# A minibinder against a YgiT-type zinc finger protein

The target was a YgiT-type zinc finger protein from Desulfobacterales. Its site centred on a helix near the C-terminus and the loop leading into it, which an 82-residue minibinder faced with its second and third helices. All structures were computed, and every effect on binding described here comes from a calculated assessment of the interface, not from measurement.

Target sequence: MNCIFCQSEINDDDILKDGIDARVAGEKTFPLEYNCPECIHVWVTESCAGRFPLDPFFQDPERRITLSRCIRKLCEQNHDNRLQGPLSLQKLSYLWMKK

Starting binder: GPSAEELKEIEKAEKILEAALDKLKKRLENLTLDNVLDIIDEKDRAEIFLAKSRLSKERKKEFFKQIDELDDQLSEFFARNQ

Co-folded model of the target and the binder:
């Protein structure tokens, strides 16, 4: 699969948590958590995984790449290079605003 | 059927969610760039708590509808501040 932010190839071994949207009776989504060569660590809420690909503002690949850089910086702020919790769509919008 | 302990947990979860959502609705009346992150964090915590609760599917759906309304208000705020 490809990273929803930077489009880097993500191998099966890098998938940490498969996507299931509890809001839509277990409909399969993008993986909720995975390692990414550019973002370092991607972790999103179930709602975000379902809605981010359809969000009109973030359809723009350049905006997705900008978010990738924001996520990388957020990971780098932590001693383990990991996000401390899942990002919602609203949290991604906040990161965009503060980029 | 659910045990007396399960019913007590469900009642407690409902009260927690009702209070959290009422607080969020009031905070959203005064949404600013300075408080938006705290409000998003509170909303995200309430959503995670709801998803993990033992509330019925129907009751969860009702609370998720309220959370979706809060998410819409947050999205409108970001659209105005782009």
């Amino acid at each position: 699969m490809n990273c929803i932010f930077c489009q880097s190839e993500i191998n099966d071994d890098d998938i940490l948590k498969d996507g299931i949207d509890a809001r839509v009776a277990g409909e399969k989504t993008f993986p909720l958590e995975y390692n990414c060569p550019e973002c370092i660590h991607v972790w999103v809420t179930e709602s975000c995984a379902g809605r981010f690909p359809l969000d009109p503002f973030f359809q723009d690949p350049e905006r997705r790449i900008t978010l990738s850089r924001c996520i990388r910086k957020l990971c780098e702020q932590n001693h383990d290079n990991r996000l401390q919790g899942p990002l919602s769509l609203q949290k991604l919008s906040y990161l965009w605003m503060k980029k | 059927g659910p045990s007396a302990e399960e019913l007590k947990e469900i009642e407690k979860a409902e009260k927690i969610l009702e209070a959290a959502l009422d607080k969020l609705k009031k905070r959203l009346e005064n949404l600013t760039l300075d408080n938006v992150l705290d409000i998003i964090d509170e909303k995200d915590r309430a959503e995670i708590f709801l998803a993990k609760s033992r509330l019925s599917k129907e009751r969860k759906k009702e609370f998720f509808k309220q959370i979706d309304e809060l998410d819409d208000q947050l999205s409108e705020f970001f659209a105005r501040n782009q």

At the start, binder helix 2 laid V36, L37 and I40 against the target's Q90, K91 and Y94, while its D41, K43 and D44 made polar links to K91, Q90 and S88, respectively. Helix 3 also leaned on target Q90 and reached M97. Every swap below was made in the binder.

## The rim and the face of helix 2

The first step, F64R in helix 3, ranked better than the start and became the current lead. The phenylalanine had rested against target R23, whereas the arginine only grazed target S47, and binder D68 lost its salt bridge to R23. These contacts do not explain the gain.

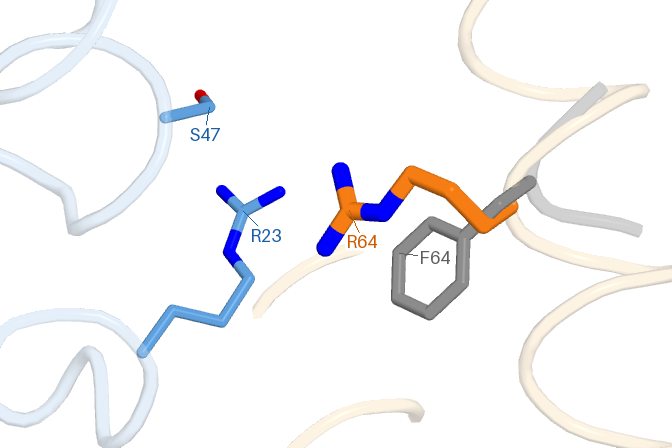
F64R near target R23 and S47, with the old side chain gray, the new one orange and target residues blue. Each close-up shows one of several predicted models, with close polar atoms joined by dashes; only those that persist from model to model count as bonds in the text.

L37E, in helix 2, was predicted to improve binding and was kept. Leucine had simply packed against target K91 and Y94. Glutamate still lay against Y94, but also hydrogen-bonded to it and formed a salt bridge with K91. It probably suited these residues because both carry polar tips that a hydrocarbon cannot satisfy.

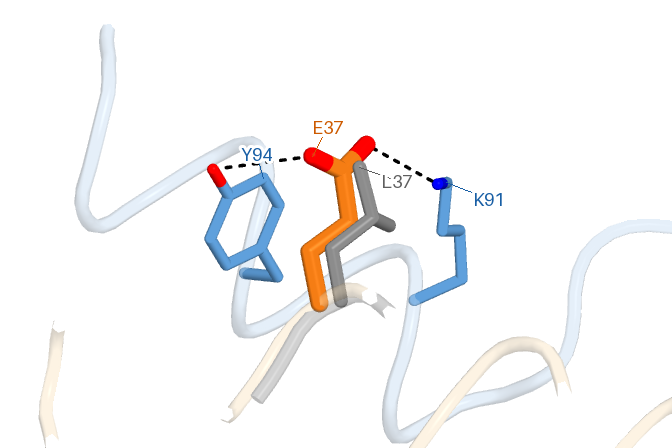
L37E beside target K91 and Y94.

Together, V36I, I40F, D44V and D68E scored far below the current lead and were dropped. The variant could not be placed reliably on the target. In the lead, V36 touched target Y94, I40 covered Q90 and K91, D44 bonded to S88, and D68 by now paired with target R51. Crowding or a lost hydrogen bond was plausible, but no single swap could be blamed.

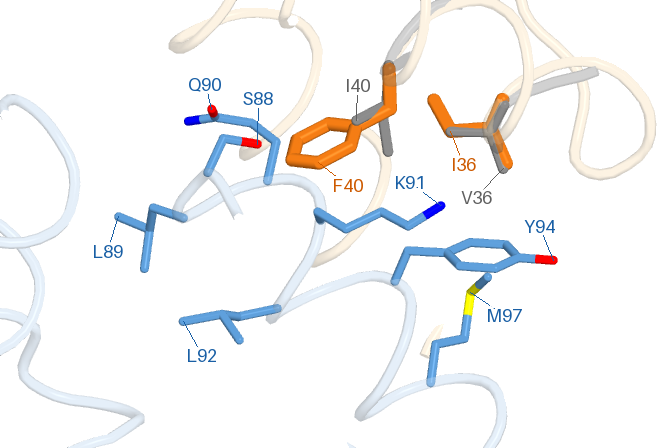
I40F and V36I overlaid on the earlier pose, with target Q90, K91 and Y94.

## The loop before helix 2

L33Q ranked about level with the current lead and was not adopted. The leucine had leaned on target M97, while the more polar glutamine found no lasting partner.

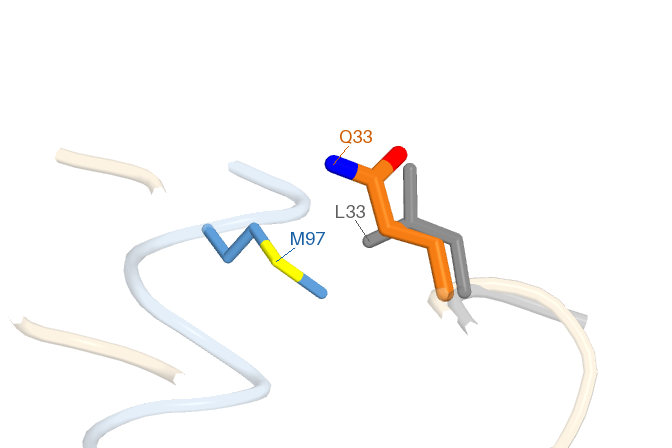
L33Q with target M97.

L33I left predicted binding essentially unchanged, so leucine stayed. Although hydrophobic, isoleucine also failed to hold target M97. Both results suggested that this peripheral contact contributed little.

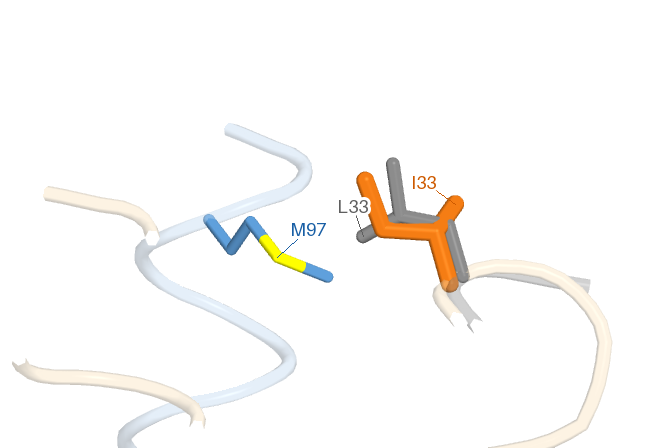
L33I with target M97.

## The middle of the two helices

With I40M, E47V, I48W and D68H, the modelled interaction became far weaker, and the set was discarded. No dependable pose emerged. Besides altering I40, it replaced E47, which skimmed target T45 and S47, and put a large indole where I48 had met target P86. It also removed the acid facing target R51. Any of these could have contributed.

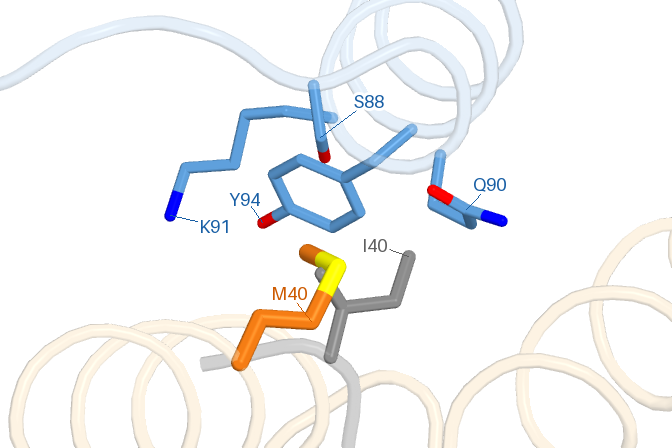
I40M among target S88, Q90, K91 and Y94.

The next step combined D44N, R64E, D68N and D71E, and ranked far worse than the current lead. N44 preserved the hydrogen bond to target S88, but E64 lost the light touch on S47, and neutral N68 only brushed R51. E71 stayed against target Q90 while gaining a salt bridge to R51 and a hydrogen bond to S47. Attractive new contacts at one position thus did not make the whole set worth keeping.

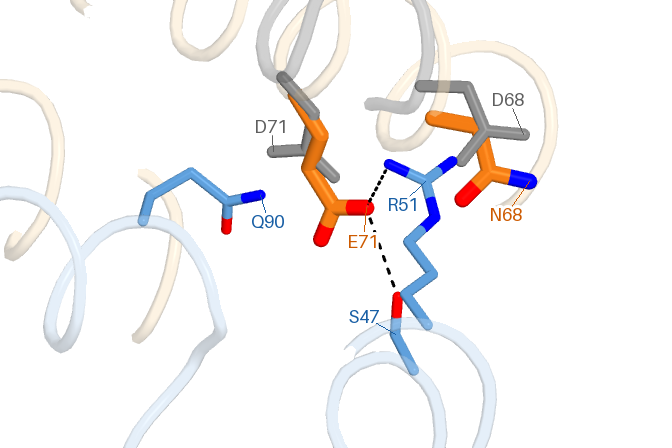
D71E and D68N with target S47, R51 and Q90.

On its own, D71T in helix 3 was expected to hurt binding and was set aside. Threonine packed against target Q90 as aspartate had, and binder K43 even gained packing there. The contacts gave no clear cause, though losing a negative charge near target R51 may have mattered.

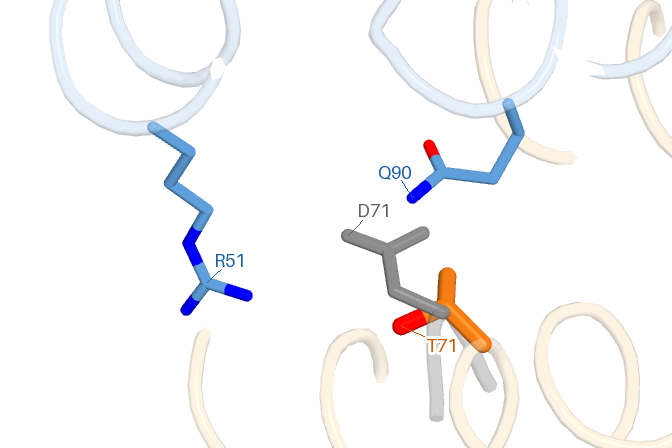
D71T with target R51 and Q90.

I40M, E47L, D68Q and S75Q scored far below the current lead, which stayed in place. The binding pose became uncertain. E47 and S75 had made only glancing contacts, whereas I40 had sat on target Q90 and K91 and D68 had paired with R51. Both sets containing I40M also removed the charges at 47 and 68, so the methionine's own effect remained unknown.

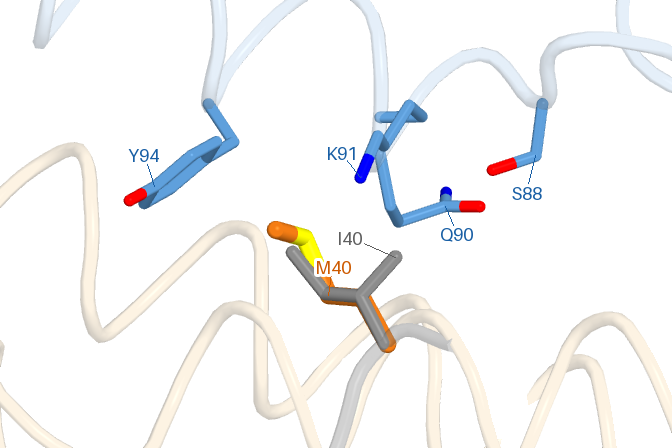
I40M superimposed on the earlier pose, with target S88, Q90, K91 and Y94.

E37R, K43N, S75Y and Q82N were predicted to impair binding greatly and were rejected. No trustworthy complex resulted. Arginine put a positive charge where E37 had paired with target K91, making repulsion a reasonable suspect. However, the set also shortened K43, which had bonded to target Q90, enlarged S75 beside that same glutamine, and trimmed Q82, which had rested on target F57.

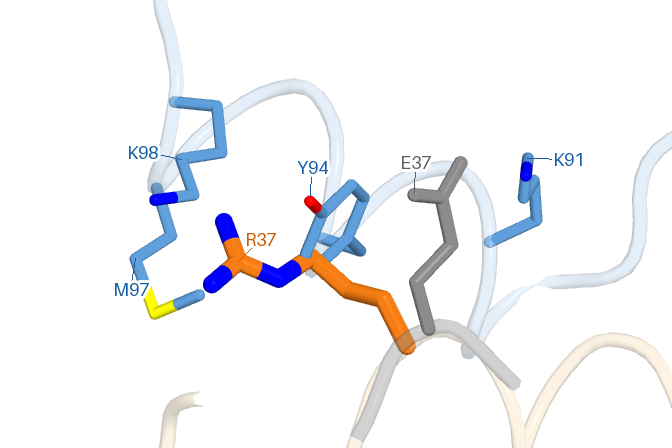
E37R placed on the earlier pose, with target K91, Y94, M97 and K98.

## Along helix 3

K61A, Q73R, F78L and N81H together scored above the current lead, and all were carried forward. Positions 61 and 73 had no persistent target contact before or after, and H81 just reached target M97. L78 retained the phenylalanine's packing on target S93, Y94 and M97 and added Q90, while binder S75 gained a hydrogen bond to Q90. The smaller leucine may have let the helix settle more snugly, though this step did not isolate it.

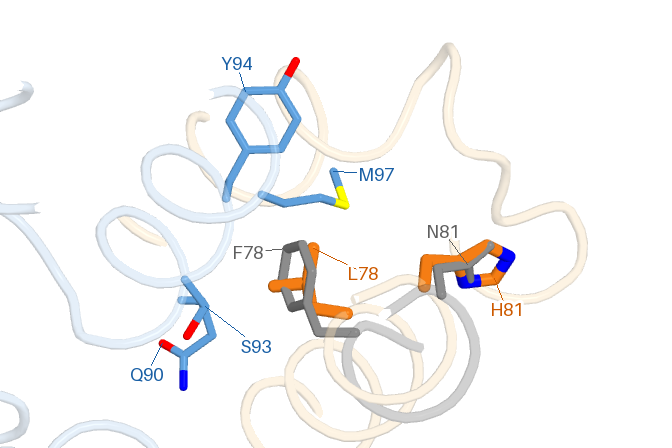
F78L and N81H facing target Q90, S93, Y94 and M97.

R64E, now tried alone, ranked worse, so arginine remained. Its faint contact with target S47 disappeared. That seemed too little to explain the result, but arginine had now outranked both phenylalanine and glutamate, perhaps because a positive charge suited the wider surroundings.

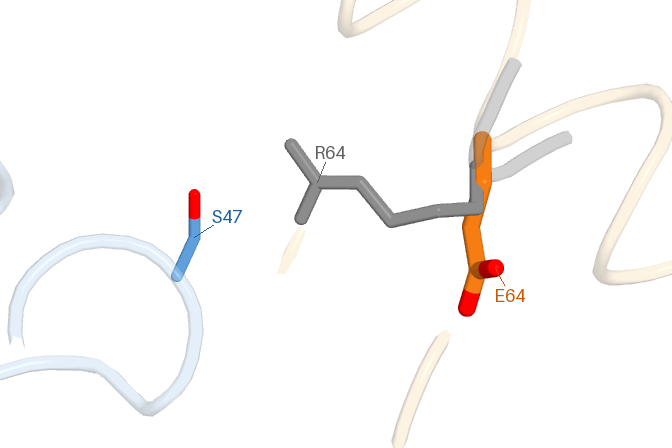
R64E near target S47.

The combination of D71T, S75Y, L78S and Q82F made the modelled interaction much weaker and was abandoned. Its placement on the target was unresolved. D71T had already been unfavorable alone. In addition, serine probably could not fill the space L78 had occupied against target Y94 and M97, and bulky rings replaced S75 and Q82, the partners of target Q90 and F57.

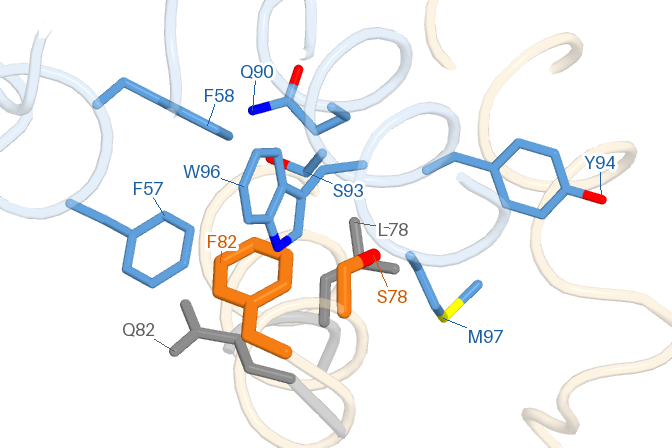
Q82F and L78S with target residues including F57, Y94, W96 and M97.

## Around target S88 and Q90

D44H, in helix 2, ranked far worse than the current lead and was not kept. Aspartate had hydrogen-bonded to S88 in the target's loop, but with histidine there was no reliable pose. The ring was probably a poor substitute for a compact carboxylate.

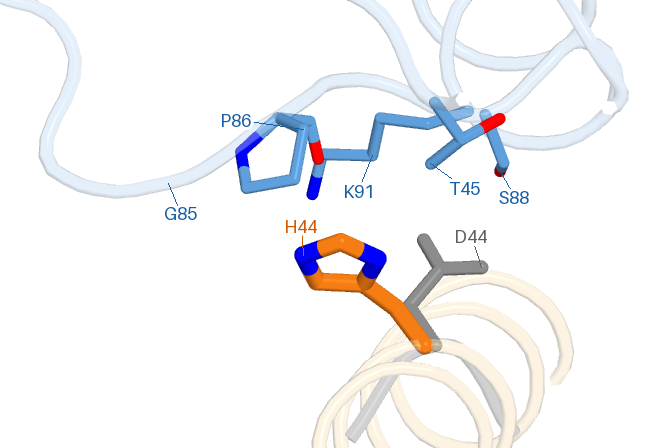
D44H mapped onto the earlier pose, with target residues including P86, S88 and K91.

K43G was expected to hurt binding severely, and lysine was retained. The hydrogen bond to target Q90 vanished, and a new one between binder E47 and target S47 did not compensate. Glycine may also have loosened helix 2, since its flexible backbone disfavors helices.

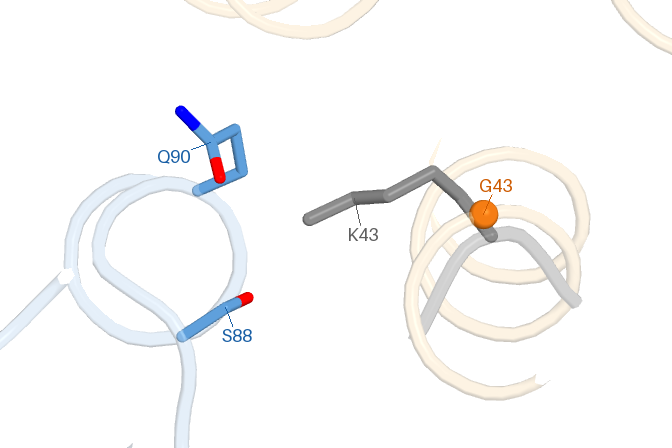
K43G with target S88 and Q90.

L78W, in helix 3, scored below the current lead and was dropped. Tryptophan still covered target S93, Y94 and M97 and hydrogen-bonded to Q90. However, binder K43 lost its bond to Q90, and D71 exchanged its packing there for a backbone hydrogen bond. The large ring apparently disturbed the arrangement around that glutamine.

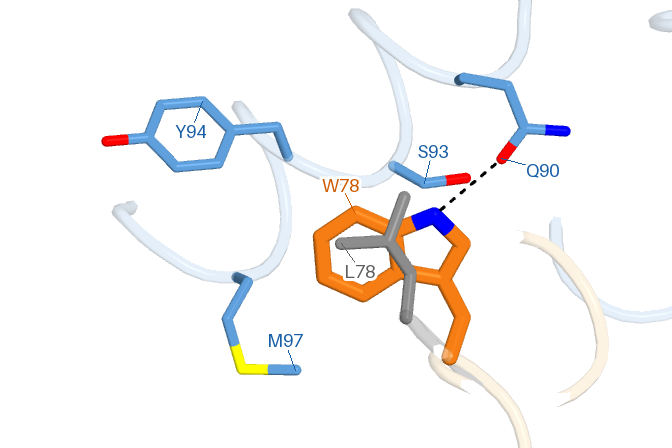
L78W against target Q90, S93, Y94 and M97.

D44I was predicted to impair binding sharply, leaving the current lead unchanged. The variant had no convincing pose. Isoleucine's side chain could not replace aspartate's hydrogen bond to target S88, and together with D44H this suggested a need for a small polar acceptor.

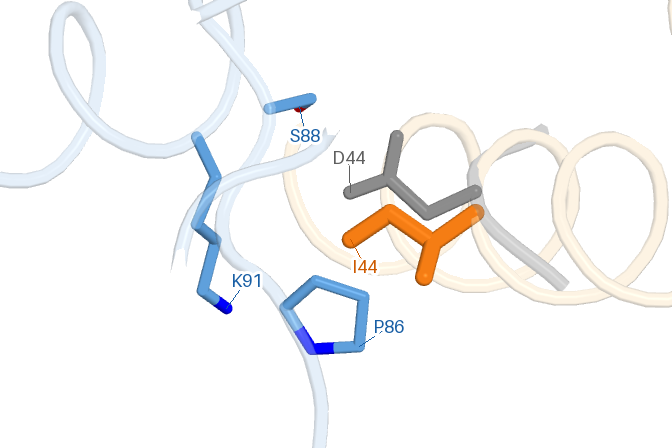
D44I overlaid on the earlier pose, with target P86, S88 and K91.

## The whole interface

The best design carried L37E, K61A, F64R, Q73R, F78L and N81H. It ranked far better than the start, and its interface was predicted with confidence.

Final binder: GPSAEELKEIEKAEKILEAALDKLKKRLENLTLDNVEDIIDEKDRAEIFLAKSRLSKERKAEFRKQIDELDDRLSEFLARHQ

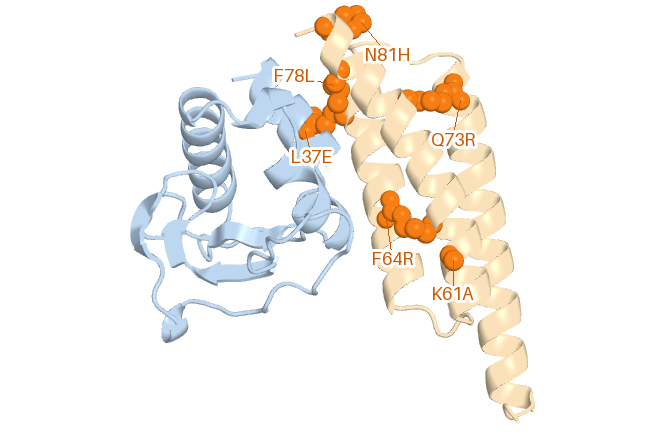
The final complex, with the target pale blue, the binder pale orange and side chains that differ from the start as orange spheres.

The predictions favored a binder that surrounded target Q90, with hydrogen bonds from K43 and S75 and packing from I40, D71, L74 and L78. Medium-sized aliphatic side chains at 36, 40 and 78 covered target Y94. Acids met the target's basic residues, with E37 and D41 at K91 and D68 and D72 at R51. Single swaps most clearly supported glutamate at 37, lysine at 43, aspartate at 44 and 71, and arginine at 64, while position 33 was tolerant.

The models disfavored histidine or isoleucine opposite target S88, glycine at 43, an acid at 64 and tryptophan at 78. Every set that altered I40 or D68 also ranked far worse, which argued for preserving both, although neither was tested alone.